# Designing a minibinder for a Legionella DUF1330 protein

Our target is a DUF1330 domain-containing protein from Legionella.

Target sequence: MQLIELFLPVYDNNNKKIPADLFKQTYDELIDEFGGLTAYTRAPMQGFWQKENDKVVKDELIIYEVMDDHFSSKWWHNYRTCLETRFKQERLIIRTHAIKLL

Starting binder sequence: SLSPEKRARAFKMRKQIMDKLRENLSEKGREELEDLRAEYAAPGGKAFMGFLKDLAKLSEKNGKVVAKAMGDVFAKYSKKEVEEFLKHVSQ

A model of the two together, with the target as the first chain:
Amino acid sequence: MQLIELFLPVYDNNNKKIPADLFKQTYDELIDEFGGLTAYTRAPMQGFWQKENDKVVKDELIIYEVMDDHFSSKWWHNYRTCLETRFKQERLIIRTHAIKLL
Amino acid sequence: SLSPEKRARAFKMRKQIMDKLRENLSEKGREELEDLRAEYAAPGGKAFMGFLKDLAKLSEKNGKVVAKAMGDVFAKYSKKEVEEFLKHVSQ
């Protein structure tokens, strides 16, 4: 079984906030495919941005985490390509590692 | 658009169908299944009936296994639950 982490940007390459509908579409697709998803944001560094809050917002990520019990690198390659188009990214980071459920 | 409970049931039914396909297809049929699944990577679960139809079209042997897998899984659920599933996965 593989644990899959999708690292989704909050802002596009023009510093425009990516529409919430694209995250909802991705969330629904992953729930339908894998049966469950954990979503969280990587918190910005607090206290270091007192002069320029915009820098902290640009570093924010949304992480979608799923478990895949029939891992296919072809499937994930094709899905990553779809997400790269959707999120206008040349490379979207997806990490995988083996896990065991107790 | 589905409630969390209905969505969870739909996922369980899909998984049960996939498990039966993986168990009962020939080696060639299993390769075809995984290749087709990869082609349907997006837009995810809404294409599941299309995936099953394409798999079934590849050979008469695949078609028989697909039909049996669906029938065996649907027998475990109420008519209403099967109708909800089919509505969800046919789009």

Every structure and binding effect here is a computed prediction, and none has been measured.

## The binder's first two helices

We begin with two substitutions in the binder: glutamate in place of Lys12 and serine in place of Glu39. Lys12, on helix 1, has no stable contact with the target, and Glu39, on helix 2, just grazes target Asn78. Judged against the starting design, the pair improves predicted binding, so this becomes our reference, the design we build on and compare with. Glu12 still has no partner and Ser39 still grazes the asparagine, so the contacts don't explain the gain.

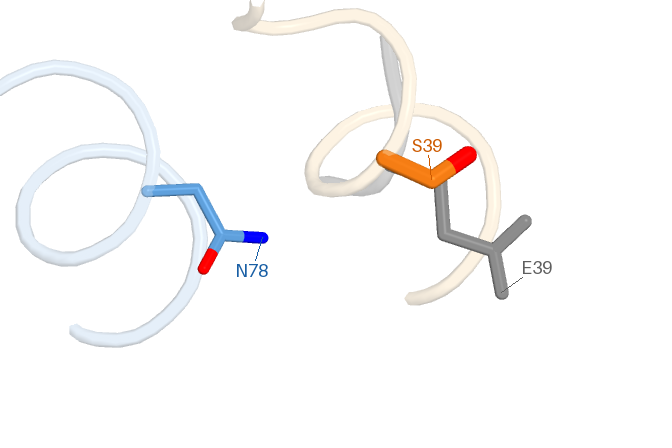
Serine in place of Glu39 beside target Asn78, with the old side chain gray, the new one orange and the target blue. Throughout, dashed lines are the polar contacts of just the one model drawn; some don't hold up in repeat predictions, and the text doesn't count them.

Binder Phe11, on helix 1, rests against target Glu33, Phe34 and Gly35. Consider tyrosine in its place, which tends to leave modelled binding alone. The ring keeps those contacts and adds a hydrogen bond to the backbone of target Phe34. Perhaps that bond only repays the cost of taking a hydroxyl out of water. We keep the reference.

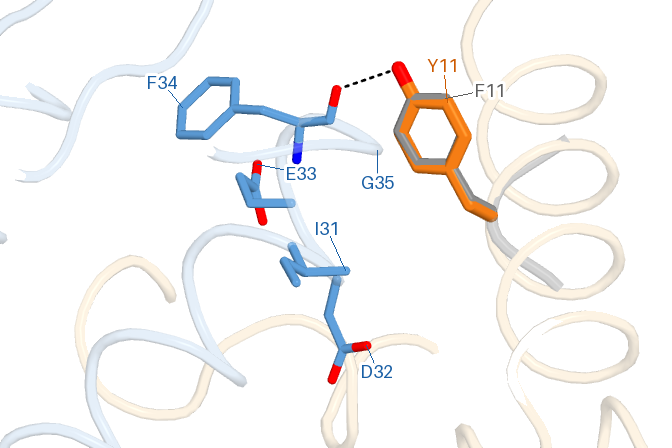
Tyrosine in place of Phe11, beside target Ile31 through Gly35.

Now we pair tyrosine in place of Phe11 with phenylalanine in place of Lys20, a helix 1 residue with no lasting target contact. This design's predicted affinity probably sinks below the reference. Tyr11 makes its hydrogen bond again, and Phe20 finds no partner. Binder Arg22 gains a hydrogen bond to target His70 and binder Pro43 meets target Trp75, but binder Ala41 loses its packing against target Trp75 and Tyr79. That loss may outweigh the gains.

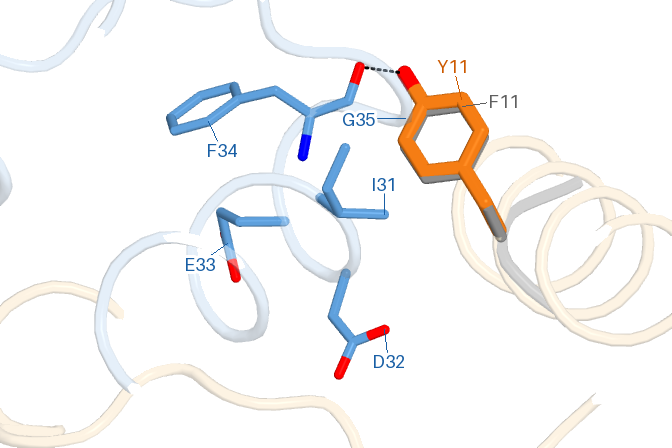
Tyrosine in place of Phe11, with target Glu33, Phe34 and Gly35.

Next come glutamate in place of Phe11, glutamate in place of Arg37 and arginine in place of Pro43. We know Phe11's patch. Arg37, on helix 2, forms a salt bridge with target Glu33 and leans on target Trp75, while Pro43, in the following loop, has no regular partner. The predicted outcome is a large loss of affinity. No reliable bound structure emerges. Two new acids near target Glu33 could repel it, though we can't separate the three substitutions.

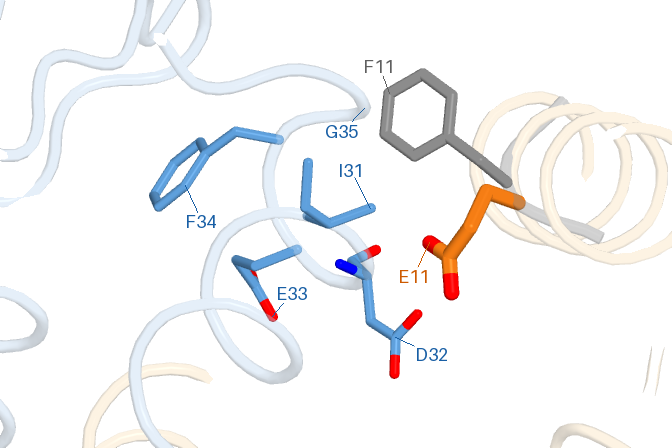
Glutamate in place of Phe11, overlaid on the earlier pose beside target Ile31 through Gly35.

Take glutamate in place of Lys6, on helix 1, and alanine in place of Gly71, on helix 4. Neither original residue consistently touches the target. The pair is expected to weaken binding. The new residues stay off the interface too, but binder Arg14 loses its salt bridge to target Glu33 and settles against target Asp32, which suggests an indirect effect.

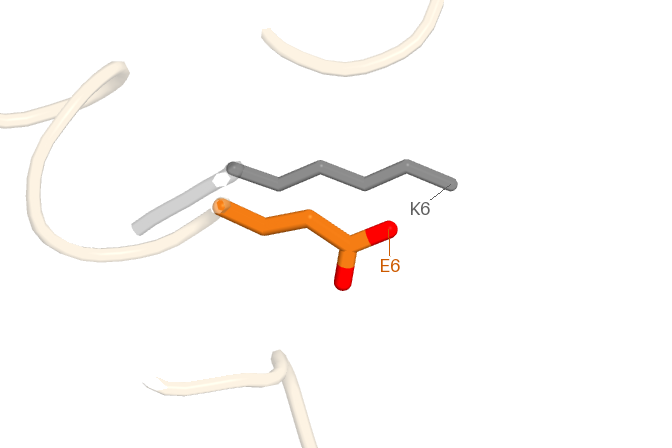
Glutamate in place of Lys6, with no target residue near enough to draw.

## Around target Trp75 and the neighboring surface

Here we put histidine in place of Lys15, lysine in place of Ala41 and leucine in place of Ala42. Lys15, on helix 1, forms a salt bridge with target Asp69. In the loop, Ala41 nestles against target Trp75, Asn78 and Tyr79, and Ala42 brushes target Cys82. Against the target, these make for a much worse predicted binder. His15 hydrogen-bonds to target Asp69, but both loop residues lose contact, and binder Arg14 loses its salt bridge. The longer side chains may not fit this largely aromatic surface.

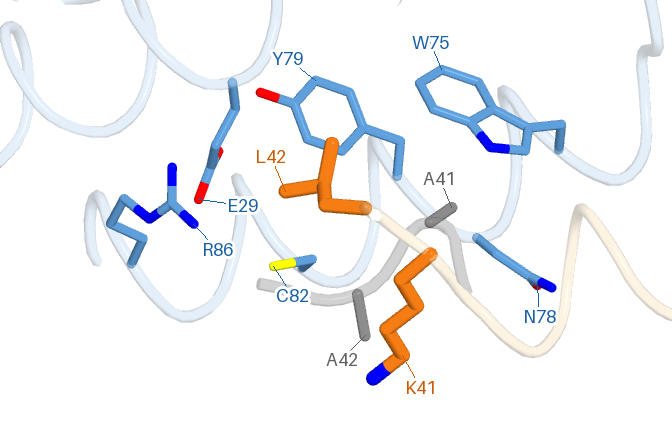
Lysine in place of Ala41 and leucine in place of Ala42, near target Trp75, Asn78, Tyr79 and Cys82.

What about lysine in place of Ala38 and lysine in place of Pro43? The proline has no regular partner, while Ala38, on helix 2, lies against target Lys74 and Trp75 and makes a backbone hydrogen bond to target Asn78. Judged against the reference, the pair greatly diminishes predicted binding. Lys38 keeps those contacts and Lys43 stays free. New contacts appear, including binder Ala42 with target Tyr79, but binder Asp35 loses its salt bridge to target Lys74, and binder Ala41 leaves target Asn78. Crowding at position 38 is a plausible cause.

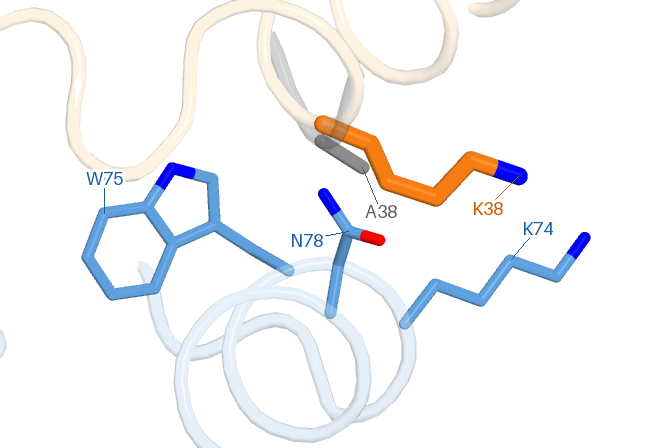
Lysine in place of Ala38, with target Lys74, Trp75 and Asn78.

We return to tyrosine in place of Phe11 and phenylalanine in place of Lys20, adding asparagine in place of Ala47, a loop residue. Of the three, only Phe11 steadily touches the target. Consider this combination, which tends to improve modelled binding. All three substitutions enter the reference. Tyr11 bonds to the backbone of target Phe34, while Phe20 and Asn47 have no stable partners. The same design without Asn47 fared worse, so the asparagine makes the difference in this setting, perhaps by influencing the loop's shape.

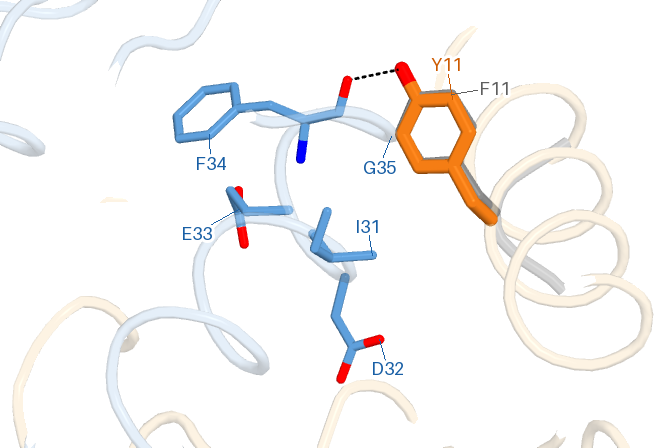
Tyrosine in place of Phe11, alongside target Ile31 through Gly35.

Now take isoleucine in place of Arg22 and leucine in place of Arg37. Arg22, on helix 1, lies against target His70, and Arg37 engages target Glu33 and Trp75. This design's predicted affinity probably falls far below the reference. Its placement on the target is uncertain, so we have no contacts to read. Two long, charged side chains have become branched hydrophobic ones, and we can't say which matters more.

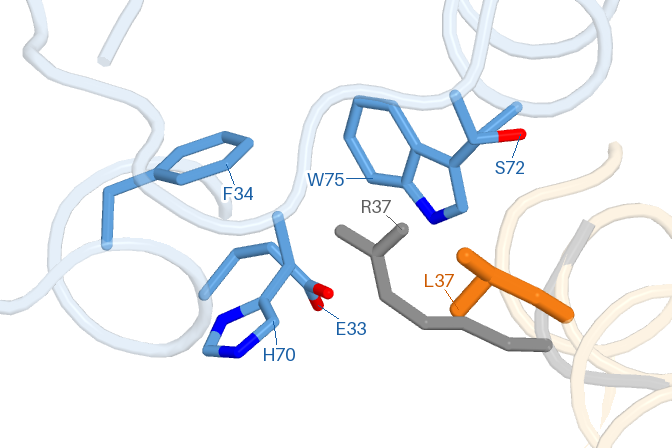
Leucine in place of Arg37, overlaid on the earlier pose near target Glu33, His70 and Trp75.

## The loop after helix 2 and the patch at target Glu33

Next is arginine in place of Pro43, alone. In the current reference, that proline rests against target Cys82. The predicted outcome is a gain of affinity, and we carry Arg43 forward. It makes no persistent target contact, so the reason is unclear. A freer loop backbone or a longer-range attraction to the target's acidic residues might contribute.

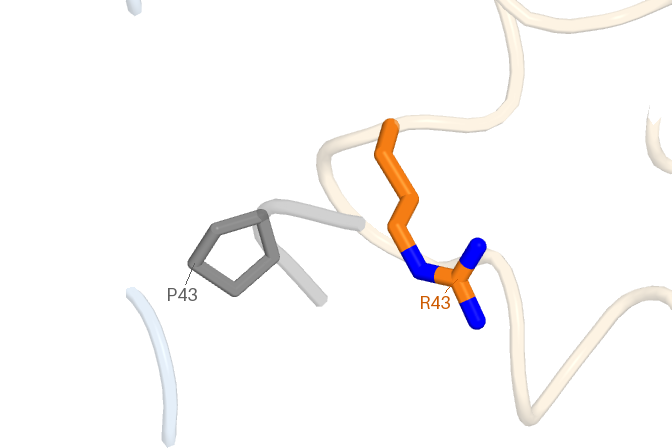
Arginine in place of Pro43, with the old binder overlaid on the new pose and no target residue near enough to draw.

We now try proline in place of Tyr11, asparagine in place of Ser39 and glutamate in place of Ala41. Tyr11 covers target Glu33 through Gly35, Ser39 grazes target Asn78, and Ala41 meets target Trp75, Asn78 and Tyr79. The set is expected to weaken binding sharply. No dependable pose results. Proline may disrupt helix 1, and glutamate would be costly to bury against aromatic rings, but neither is tested alone.

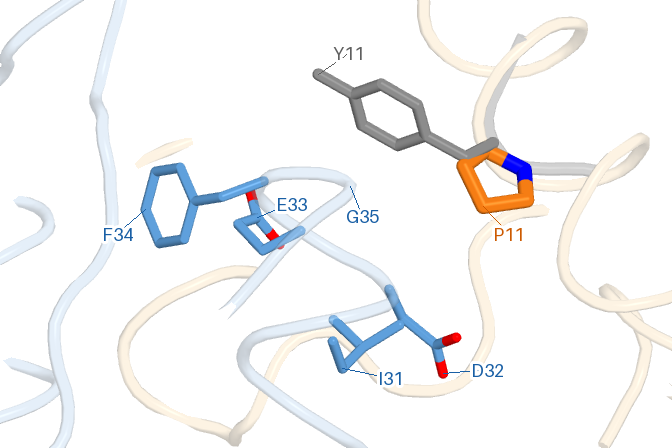
Proline in place of Tyr11, overlaid on the earlier pose beside target Ile31 through Gly35.

Revisiting two of those sites, we put glutamine in place of Tyr11 and tyrosine in place of Ala41, plus histidine in place of Ala42, which now touches target Tyr79 and Cys82. Against the target, these make for a far worse predicted binder. Gln11 touches target Asp32 and Gly35 but loses the backbone hydrogen bond. Tyr41 and His42 pack widely, hydrogen-bonding to target Glu33 and Asn78 respectively. Yet binder Ala38 loses its hold on target Trp75 and Asn78. The larger loop residues may gain their contacts at the expense of helix 2.

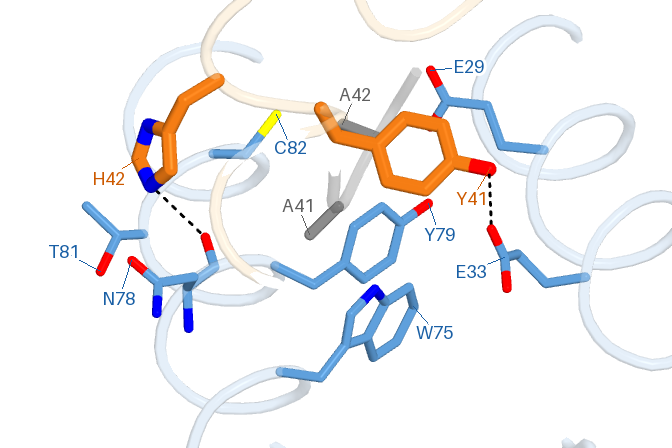
Tyrosine in place of Ala41 and histidine in place of Ala42, near target Glu33, Trp75, Asn78, Tyr79 and Cys82.

What about alanine in place of Arg37, the residue spanning target Glu33 and Trp75? Judged against the reference, it confers essentially no change in predicted binding, and we keep the arginine. Ala37 only skims target Trp75, the salt bridge to target Glu33 is gone, and binder Arg7 loses its bridge to target Asp28. Arg37's bridge therefore seems dispensable, perhaps because binder Arg14 pairs with the same glutamate. Its loss alone is unlikely to explain the earlier designs carrying glutamate or leucine here.

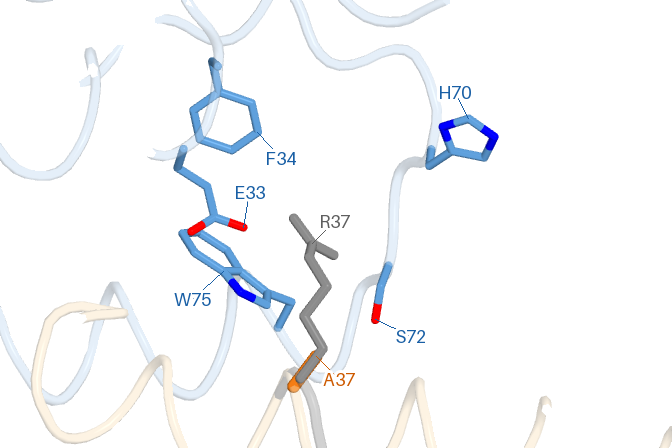
Alanine in place of Arg37, near target Glu33, His70 and Trp75.

On helix 1, we put lysine in place of Arg7 and glutamate in place of Tyr11, the ring over target Glu33 through Gly35. Arg7 forms salt bridges with target Asp28 and Asp32, lies along target Asp28 and Ile31, and hydrogen-bonds to the backbone of target Asp28. Consider this pair, which tends to worsen modelled binding greatly. The binder can't be placed reliably. Lysine may not reproduce arginine's network, and glutamate brings negative charge to an acidic patch. Either could be responsible.

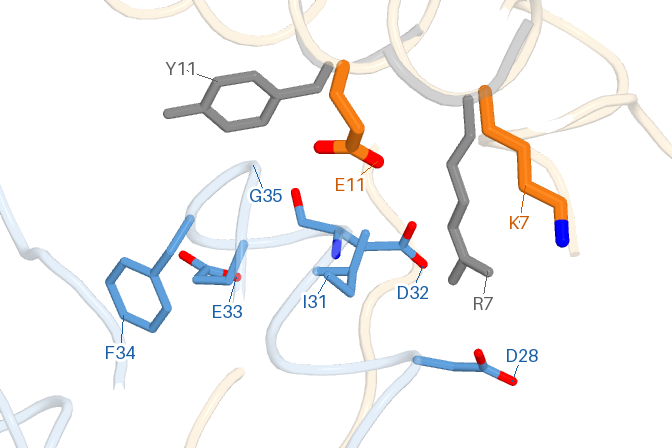
Glutamate in place of Tyr11 and lysine in place of Arg7, overlaid on the earlier pose near target Asp28 and Ile31 through Gly35.

## The alanines facing the target helix

Now we try only leucine in place of Ala38, which meets target Lys74, Trp75 and Asn78. This design's predicted affinity probably drops far below the reference. Leu38 keeps the local contacts, but binder Asp35 loses its bridge to target Lys74 and binder Ala41 leaves target Asn78, just as in the design with lysine here. The likely lesson is that extra bulk at this position disturbs its neighbors' fit.

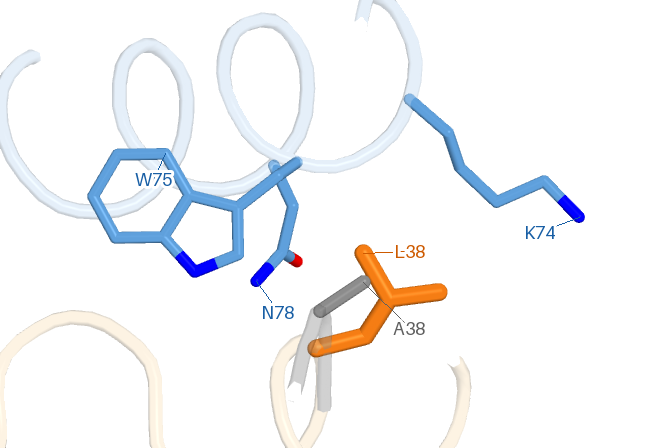
Leucine in place of Ala38, with target Lys74, Trp75 and Asn78.

Next comes glycine in place of Ala42, which sits against target Tyr79 and Cys82. The predicted outcome is about the same affinity, so the reference stands. Gly42 makes only glancing contact with target Glu29, Tyr79, Cys82 and Arg86. The alanine's methyl group apparently contributes little.

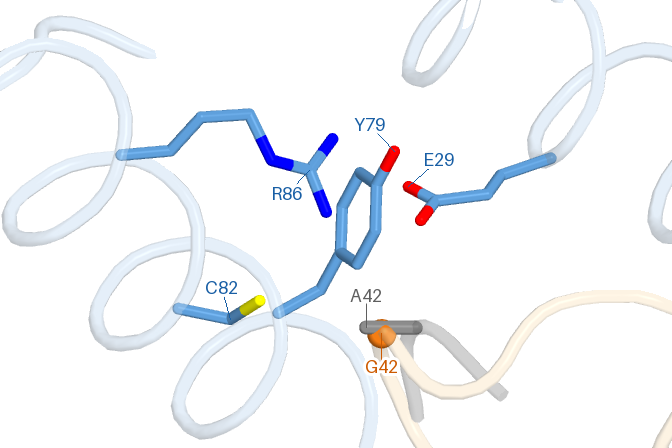
Glycine in place of Ala42, with target Glu29, Tyr79, Cys82 and Arg86.

Take phenylalanine in place of Arg22, leucine in place of Ala38 and isoleucine in place of Ala41. The arginine touches target His70, and both alanines lie against target Trp75 and its neighbors. Together these are expected to weaken binding severely. There is no trustworthy pose to inspect. Leu38 alone already brings a large predicted loss, so we learn little about the other two.

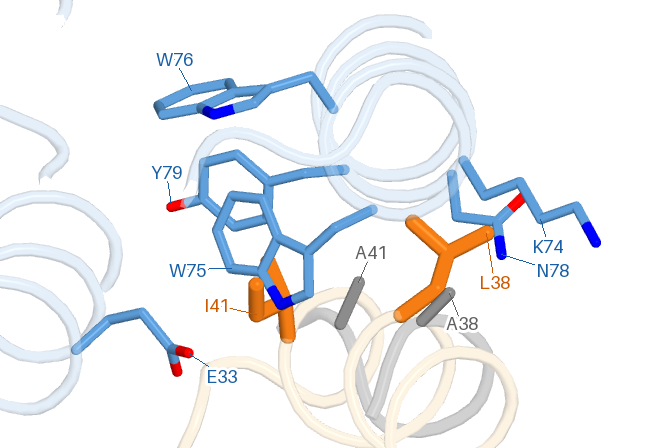
Isoleucine in place of Ala41 and leucine in place of Ala38, overlaid on the earlier pose near target Lys74, Trp75, Asn78 and Tyr79.

## The whole interface

Our best design carries Tyr11, Glu12, Phe20, Ser39, Arg43 and Asn47. It is predicted to bind far better than the start, with a confidently modelled interface.

Its sequence: SLSPEKRARAYEMRKQIMDFLRENLSEKGREELEDLRASYAARGGKNFMGFLKDLAKLSEKNGKVVAKAMGDVFAKYSKKEVEEFLKHVSQ

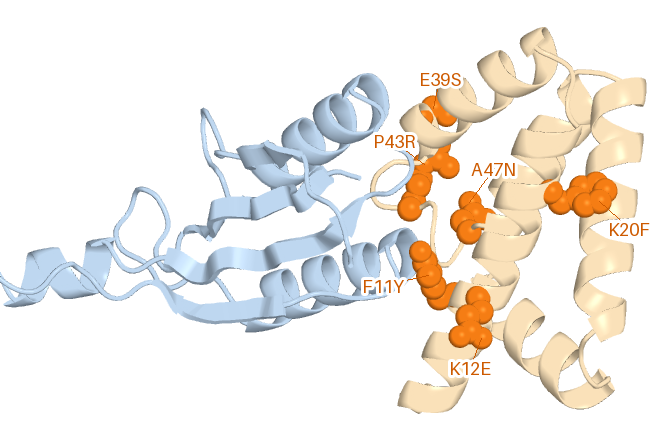
The whole final complex, with the target pale blue, the binder pale orange and side chains that differ from the start as orange spheres.

So what does this target want? Along target Asp28 through Gly35, the predictions favor a binder with Arg7 and Arg14 to pair with the acids, and an aromatic ring, phenylalanine or tyrosine, at position 11. Every design without that ring fares far worse, though each has other substitutions too. Binder Arg22 against target His70, binder Asp35 paired with target Lys74, and binder His88 hydrogen-bonded to target Asp32 extend the interface, but none is tested alone.

Around target Trp75, the predictions favor small side chains. The case is clearest for alanine at binder position 38, and rests on combined substitutions at 41. Binder position 42 accepts alanine or glycine, and 37 accepts arginine or alanine. Arg43 and Asn47 in the binder's loop improve predicted binding without steady contact, so positions outside the interface deserve attention. The predictions argue against adding acids that face the target's acidic patch, giving up the ring at binder position 11 and, most directly, adding bulk at binder position 38.